Stepwise changes to a nanobody against a coiled coil domain-containing protein

The target is a coiled coil domain-containing protein from Gammaproteobacteria: MSKSRDQMVAAIKAQLDETNEMLDDLEKKASKASSDAQAKYEEQIAKLQKQSEEVQTKLTEMAKAGEESWRELLAEAEKMRDAFIHSINYFRSQL

The starting nanobody, numbered sequentially like the target, is: QVQLVESGGGVVQTGDSLMLSCTVSGHVSSTSYMGWFRQTPRKQREFVAAISRSGRITIYGNSVKGRFTVSRDNAKNMVYLRMNSLKPEDTAVYFCAVIRLIYDPDDALENVKYWGQGTQVTVSS

Folding the sequences together gives this model.
């Protein structure tokens, strides 16, 4: 059981690391945008940064959870991860 | 090409406070943490504290929780470690670090991307 939790936490963390690299690339591209577009891009990037932190917080909760509750936290973490990845891909399509 | 330069180390007495500073230059990902480690001779570097770019998430090692505070000023590209109620056991070289996303202090060392050169803190009894 704790091995399964640790495996799921590690898998989500690996996906977040990859997705955060995509966010870093988007931040670099946005910094080169025209001044008219930069305010919009900065707002969108701030939302993505918050989403990344929310998944990080959920992973921490899941890693510390007991046998009774970590699977519920897993479902929440997976949903938040998927939303973050979707948001990243949508923003990439707009550049 | 990220550079981390620590300052503020020195010799102090038991019970004193000290603040360390870290100047950050170069590009650091917004999802990276900035943090502090410390090391005594012949031991692995010990995680001390980390803070997210937003400042909303802070993580502390158990040995310093309640005594040390990590903070940052993004406008100045500075990261700080305020150390209160210092003990001889806090004597170490303190390193500023850029740390990838972490969820557990035990994973912090393996997620360090960049290290500073370190600053010595010596706490006399």
């Amino acid at each position: 059981m704790s091995k399964s939790r640790d495996q799921m936490v590690a898998a989500i963390k690996a996906q977040l690391d990859e997705t955060n690299e995509m966010l870093d690339d988007l931040e670099k591209k946005a910094s080169k945008a025209s001044s008219d577009a930069q305010a919009k891009y900065e707002e969108q990037i701030a939302k993505l940064q918050k989403q990344s932190e929310e998944v990080q917080t959920k992973l921490t909760e899941m890693a510390k959870a007991g046998e009774e509750s970590w699977r519920e936290l897993l479902a929440e973490a997976e949903k938040m991860r998927d939303a973050f990845i979707h948001s990243i891909n949508y923003f990439r399509s707009q550049l | 090409q990220v550079q981390l330069v620590e300052s503020g180390g020195g010799v102090v007495q038991t019970g004193d406070s000290l603040m360390l500073s870290c100047t950050v230059s170069g590009h650091v990902s917004s999802t990276s943490y900035m943090g502090w480690f410390r090391q005594t001779p012949r031991k692995q570097r010990e995680f001390v504290a980390a803070i997210s770019r937003s400042g909303r998430i802070t993580i502390y090692g158990n040995s310093v929780k309640g005594r040390f505070t990590v903070s940052r000023d993004n406008a100045k590209n500075m990261v700080y470690l305020r150390m209160n109620s210092l003990k001889p056991e806090d004597t170490a070289v303190y390193f500023c670090a850029v740390i990838r996303l972490i969820y557990d202090p035990d994973d912090a060392l393996e997620n360090v991307k960049y290290w500073g050169q370190g600053t010595q803190v010596t706490v006399s009894s």

All structures here are computed, so read every effect on binding as a prediction rather than a measurement.

Step 1 is I102G in the nanobody's CDR3, where the isoleucine only grazes target Q56. Predicted binding is weaker, and the variant cannot be placed reliably. Glycine may loosen the loop between L101 and Y103, which both lie against the target.

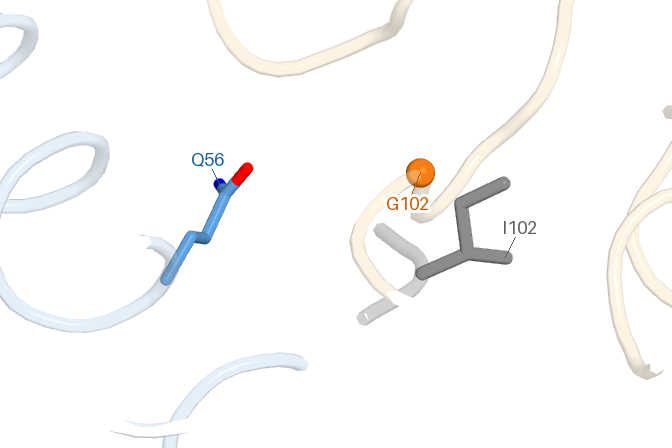
I102G near target Q56, with the old side chain gray, the new one orange and target residues blue. The close-ups each come from a single predicted structure, whose polar contacts are dashed; the text counts only contacts that most of the models share.

Step 2 combines T31Q in CDR1 with R100W and L101Q in CDR3. T31 touches target N20 and R100 touches D17, while L101 lies against K13, L16 and Q56 and hydrogen-bonds to K13 through its backbone. The modelled interface deteriorates sharply, leaving no dependable pose. Putting a polar group beside L16 could be costly, but the three effects cannot be separated.

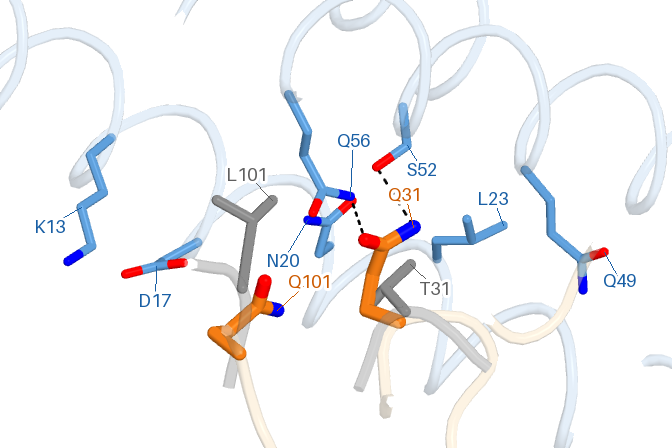
T31Q and L101Q with target K13, N20 and Q56.

Step 3 tries R100N alone, replacing the arginine that meets target D17. Predicted binding is essentially unchanged. Asparagine hardly reaches D17, and binder H27 stops resting against target D24, so neither contact looks essential.

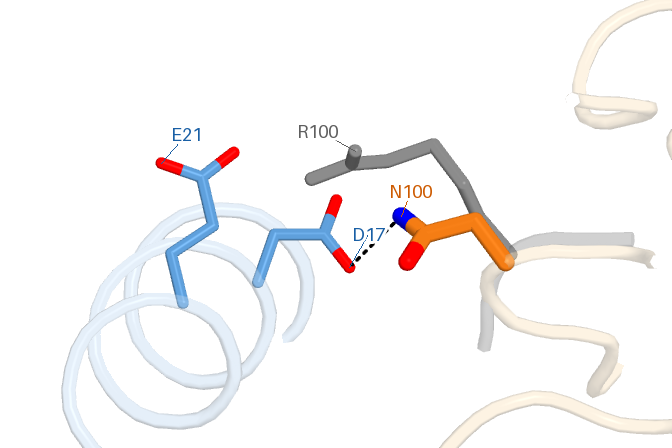
R100N with target D17 and E21.

Step 4 makes Y33R in CDR1, where the tyrosine leans on target Q56 and hydrogen-bonds to it. This is a much poorer predicted binder, with an uncertain pose. A flexible, charged side chain probably cannot reproduce the ring's fit.

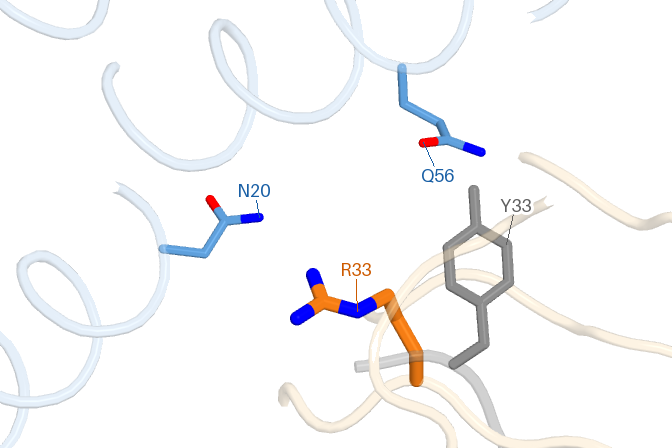
Y33R laid onto the parent's pose, with target N20 and Q56.

Step 5 is Y103W, at a tyrosine covering target V9, K13, L59, T60 and A63. The modelled interaction gets weaker. No trustworthy pose emerges, though the larger ring may be hard to accommodate on this mostly nonpolar patch.

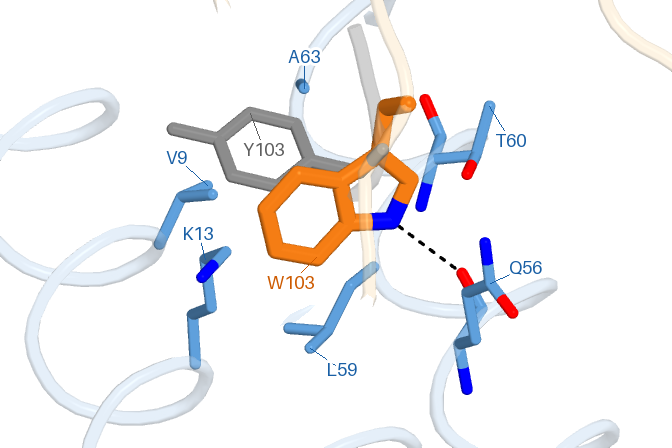
Y103W with target V9, K13, L59, T60 and A63.

Step 6 introduces L101Y at the leucine nestled against target K13, L16 and Q56. By the model, the variant is less likely to bind, and its placement is unclear. Burying a hydroxyl near L16 might be the problem.

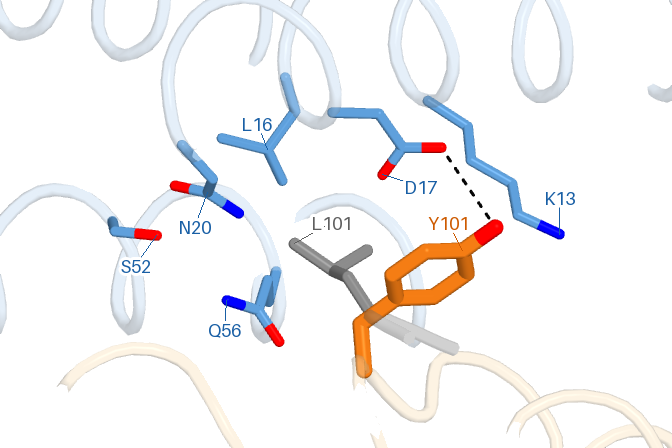
L101Y with target K13, L16 and Q56.

Step 7 is R53K in CDR2, where the arginine just brushes target Q49. The modelled interface holds about level. Lysine makes no consistent contact, suggesting that this side chain adds little.

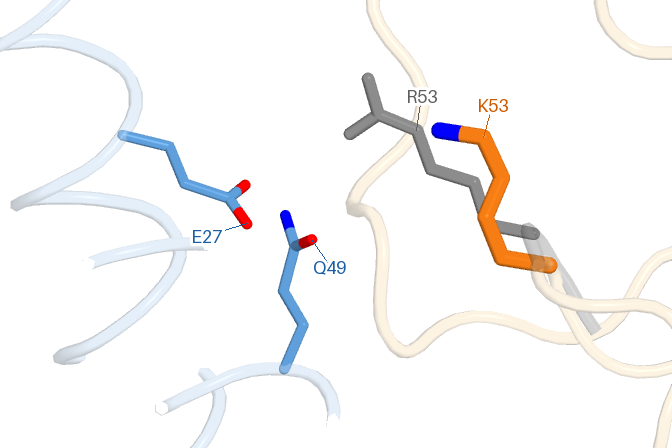
R53K with target E27 and Q49.

Step 8 brings together S29E, I102T and Y103E. S29 in CDR1 touches target D24, I102 skims Q56, and Y103 covers the patch around V9 and L59. Predicted binding is weaker, without a reliable pose. One glutamate could repel D24 and the other puts charge on a nonpolar surface, though neither is tested alone.

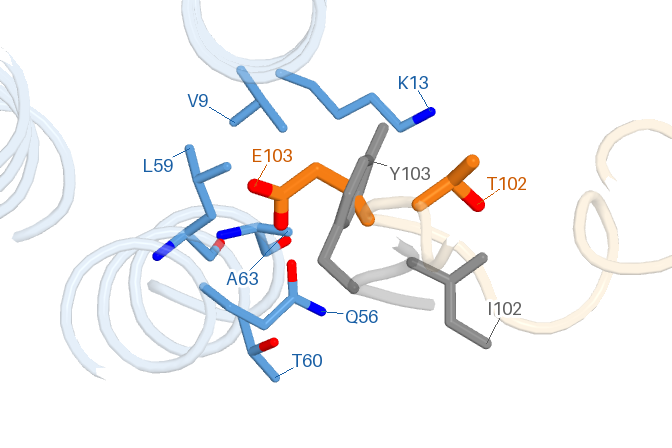
Y103E and I102T laid onto the parent's pose, with target V9, Q56 and L59.

Step 9 makes K113R in CDR3, at a lysine in faint contact with target E21. The variant is a comparable predicted binder. Arginine stays just as peripheral, and the loss of close contact from binder Y33 to Q56 and from R100 to D17 has little apparent effect.

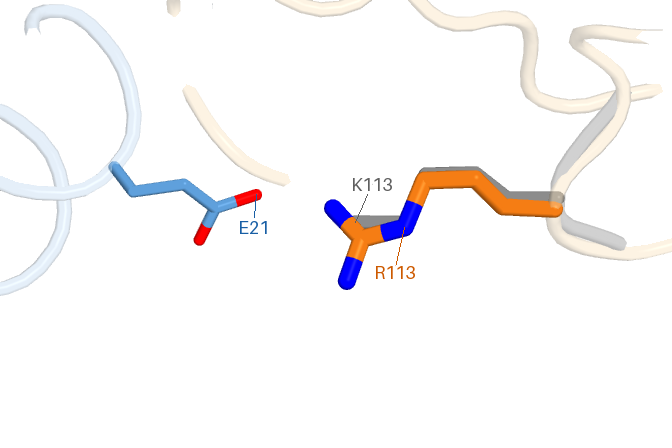
K113R with target E21.

Step 10 tries S30Y in CDR1, where serine hydrogen-bonds to target E27 and Q49. The modelled interface deteriorates and the pose becomes doubtful. A bulky ring probably cannot offer its hydroxyl at the same short range.

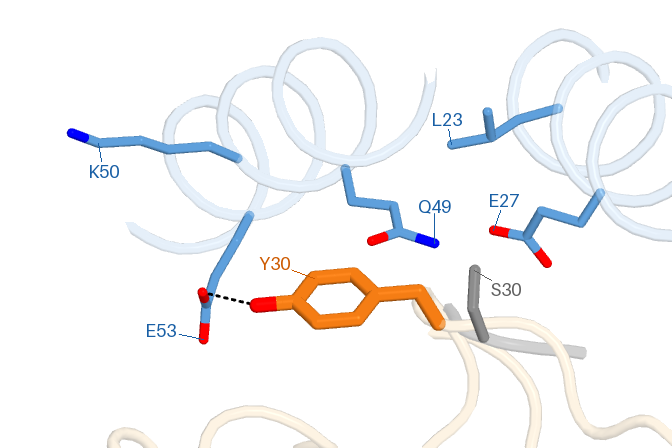
S30Y with target E27 and Q49.

Step 11 is S52N in the binder's CDR2, where the serine scarcely meets target E53. The modelled interaction gets stronger, and this variant becomes the parent. Asparagine only brushes E53 and Q56, while binder I57 loses contact with E53 and R100 with D17, so the contacts do not explain the gain.

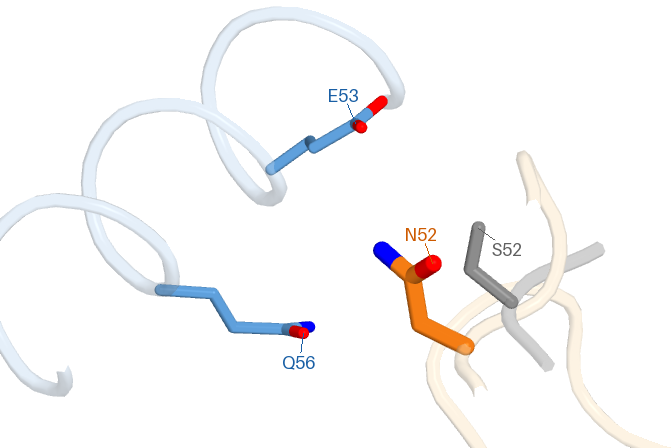
Binder S52N with target E53 and Q56.

Step 12 combines T31W, N52F and Y103L. T31 touches target N20, N52 lightly meets E53 and Q56, and Y103 covers V9, K13, L59 and A63. Predicted binding is far weaker. W31 hydrogen-bonds to the N20 backbone, F52 leans on E53, and L103 keeps only L59. Binder I102 gains a backbone hydrogen bond to Q56, which I57 no longer touches. The new rings may suit their polar surroundings poorly, but no single change can be blamed.

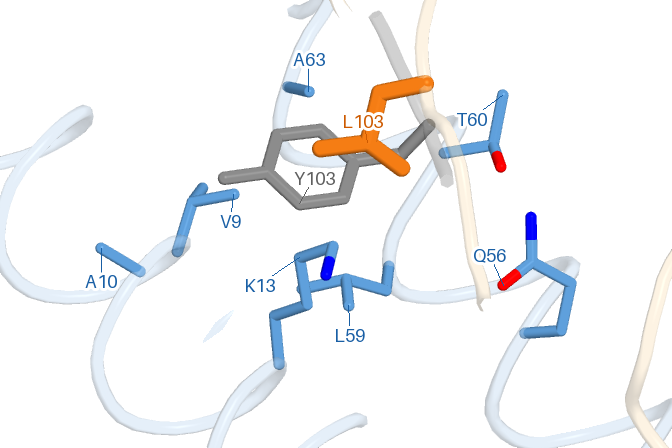
Y103L with target V9, K13, L59 and A63.

Step 13 makes L101F, again at the leucine against target K13, L16 and Q56. The modelled interface improves, and the change is carried forward. Phenylalanine keeps those contacts and the backbone hydrogen bond to K13, and also reaches L59. It probably fills the nonpolar space more fully without tyrosine's hydroxyl, although tyrosine was tried in a different parent.

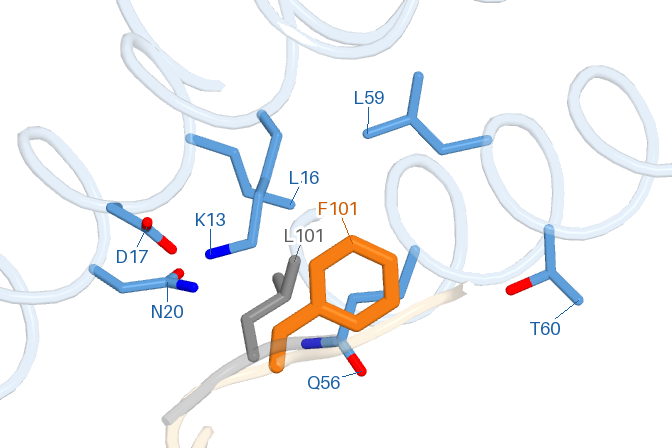
L101F with target K13, L16, Q56 and L59.

Step 14 is R56K in CDR2, where the arginine forms a salt bridge with target E53. Predicted binding stays about the same, and the parent is kept. Lysine only grazes E53, while binder Y103 picks up T60. The salt bridge is either dispensable or offset by that contact.

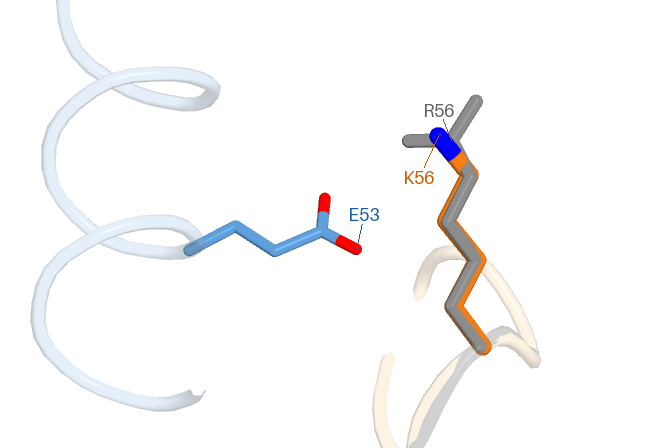
R56K with target E53.

Step 15 joins I57K, F101Q and Y103M. I57 in CDR2 rests on target Q56 and T57, F101 on K13, L16, Q56 and L59, and Y103 on V9, K13 and A63. By the model, this variant is much less likely to bind. K57 hydrogen-bonds to T57, and Q101 to target N20 and S52, but Q101 gives up L16 and L59, and M103 keeps only V9. Binder Y33 loses its bond to Q56, as do S54 and R56 to E53. The new hydrogen bonds seem a poor trade for these losses.

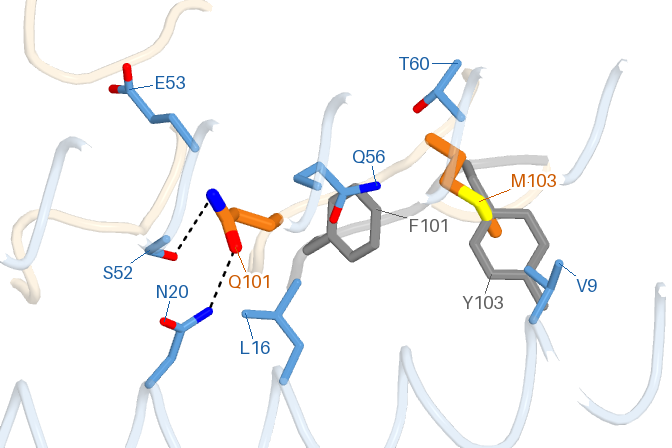
F101Q and Y103M with target V9, L16, N20 and S52.

Step 16 combines N52R, R56K and Y103L. N52 sits at the fringe of target E53 and Q56, R56 pairs with E53, and Y103 touches V9, K13 and A63. The result is a better predicted binder, and all three changes are kept. R52 hydrogen-bonds to target S52 and lies along E53, the backbones of K56 and I57 bond to E53, and L103 settles onto L59, T60 and A63. Binder S54 trades its E53 bond for contact with Q49, and F101 and N111 lose their bonds to K13. Arginine beside acidic E53 is a plausible contributor, since R56K alone was neutral and Y103L also appeared in a much poorer predicted binder, but it is never isolated.

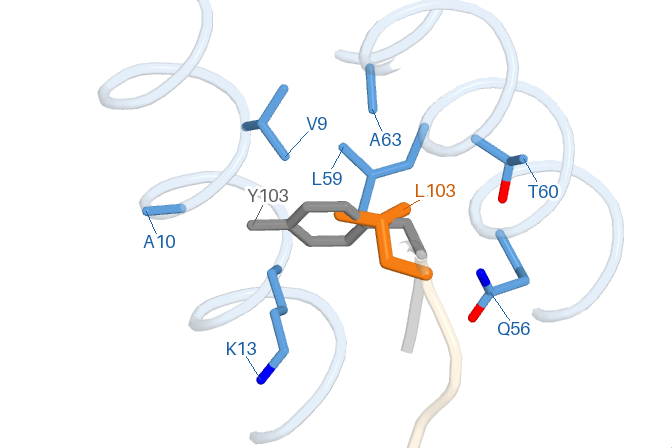
Y103L with target L59, T60 and A63.

The best design carries S52R, R56K, L101F and Y103L. It is a far better predicted binder than the start, though its modelled interface is only moderately certain.

Its sequence is: QVQLVESGGGVVQTGDSLMLSCTVSGHVSSTSYMGWFRQTPRKQREFVAAIRRSGKITIYGNSVKGRFTVSRDNAKNMVYLRMNSLKPEDTAVYFCAVIRFILDPDDALENVKYWGQGTQVTVSS

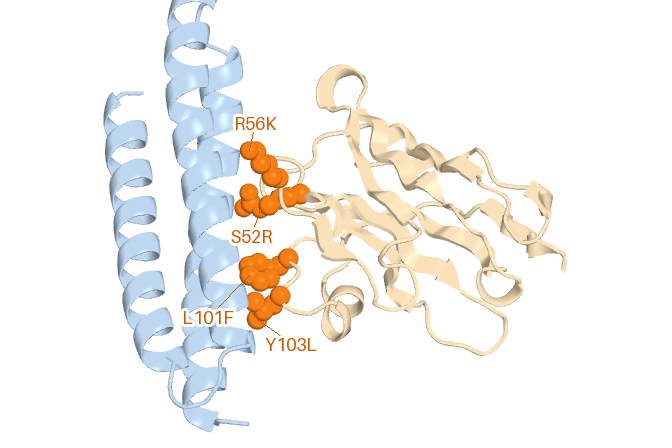
The whole final complex, with the target pale blue, the binder pale orange and side chains that differ from the start as orange spheres.

The predictions favor a nonpolar CDR3 against the target's helices: phenylalanine at binder position 101 by target L16 and L59, isoleucine rather than glycine at 102, and leucine or tyrosine at 103 near A63. In CDR2 they favor polar or basic residues near target E53, with arginine at 52 in the best combination, and I57 against Q56. In CDR1 the best design keeps H27 and S29 at target D24, a small hydrogen-bonding S30 at E27, and T31 at N20. Y33 looks worth keeping too, although it makes no steady contact in the final model. Binder positions 53, 56, 100 and 113 tolerate the swaps tried singly. The predictions argue against tyrosine at 30 or 101, arginine at 33 and tryptophan at 103, and, less directly, against trading nonpolar contact at 101 and 103 for polar or charged groups.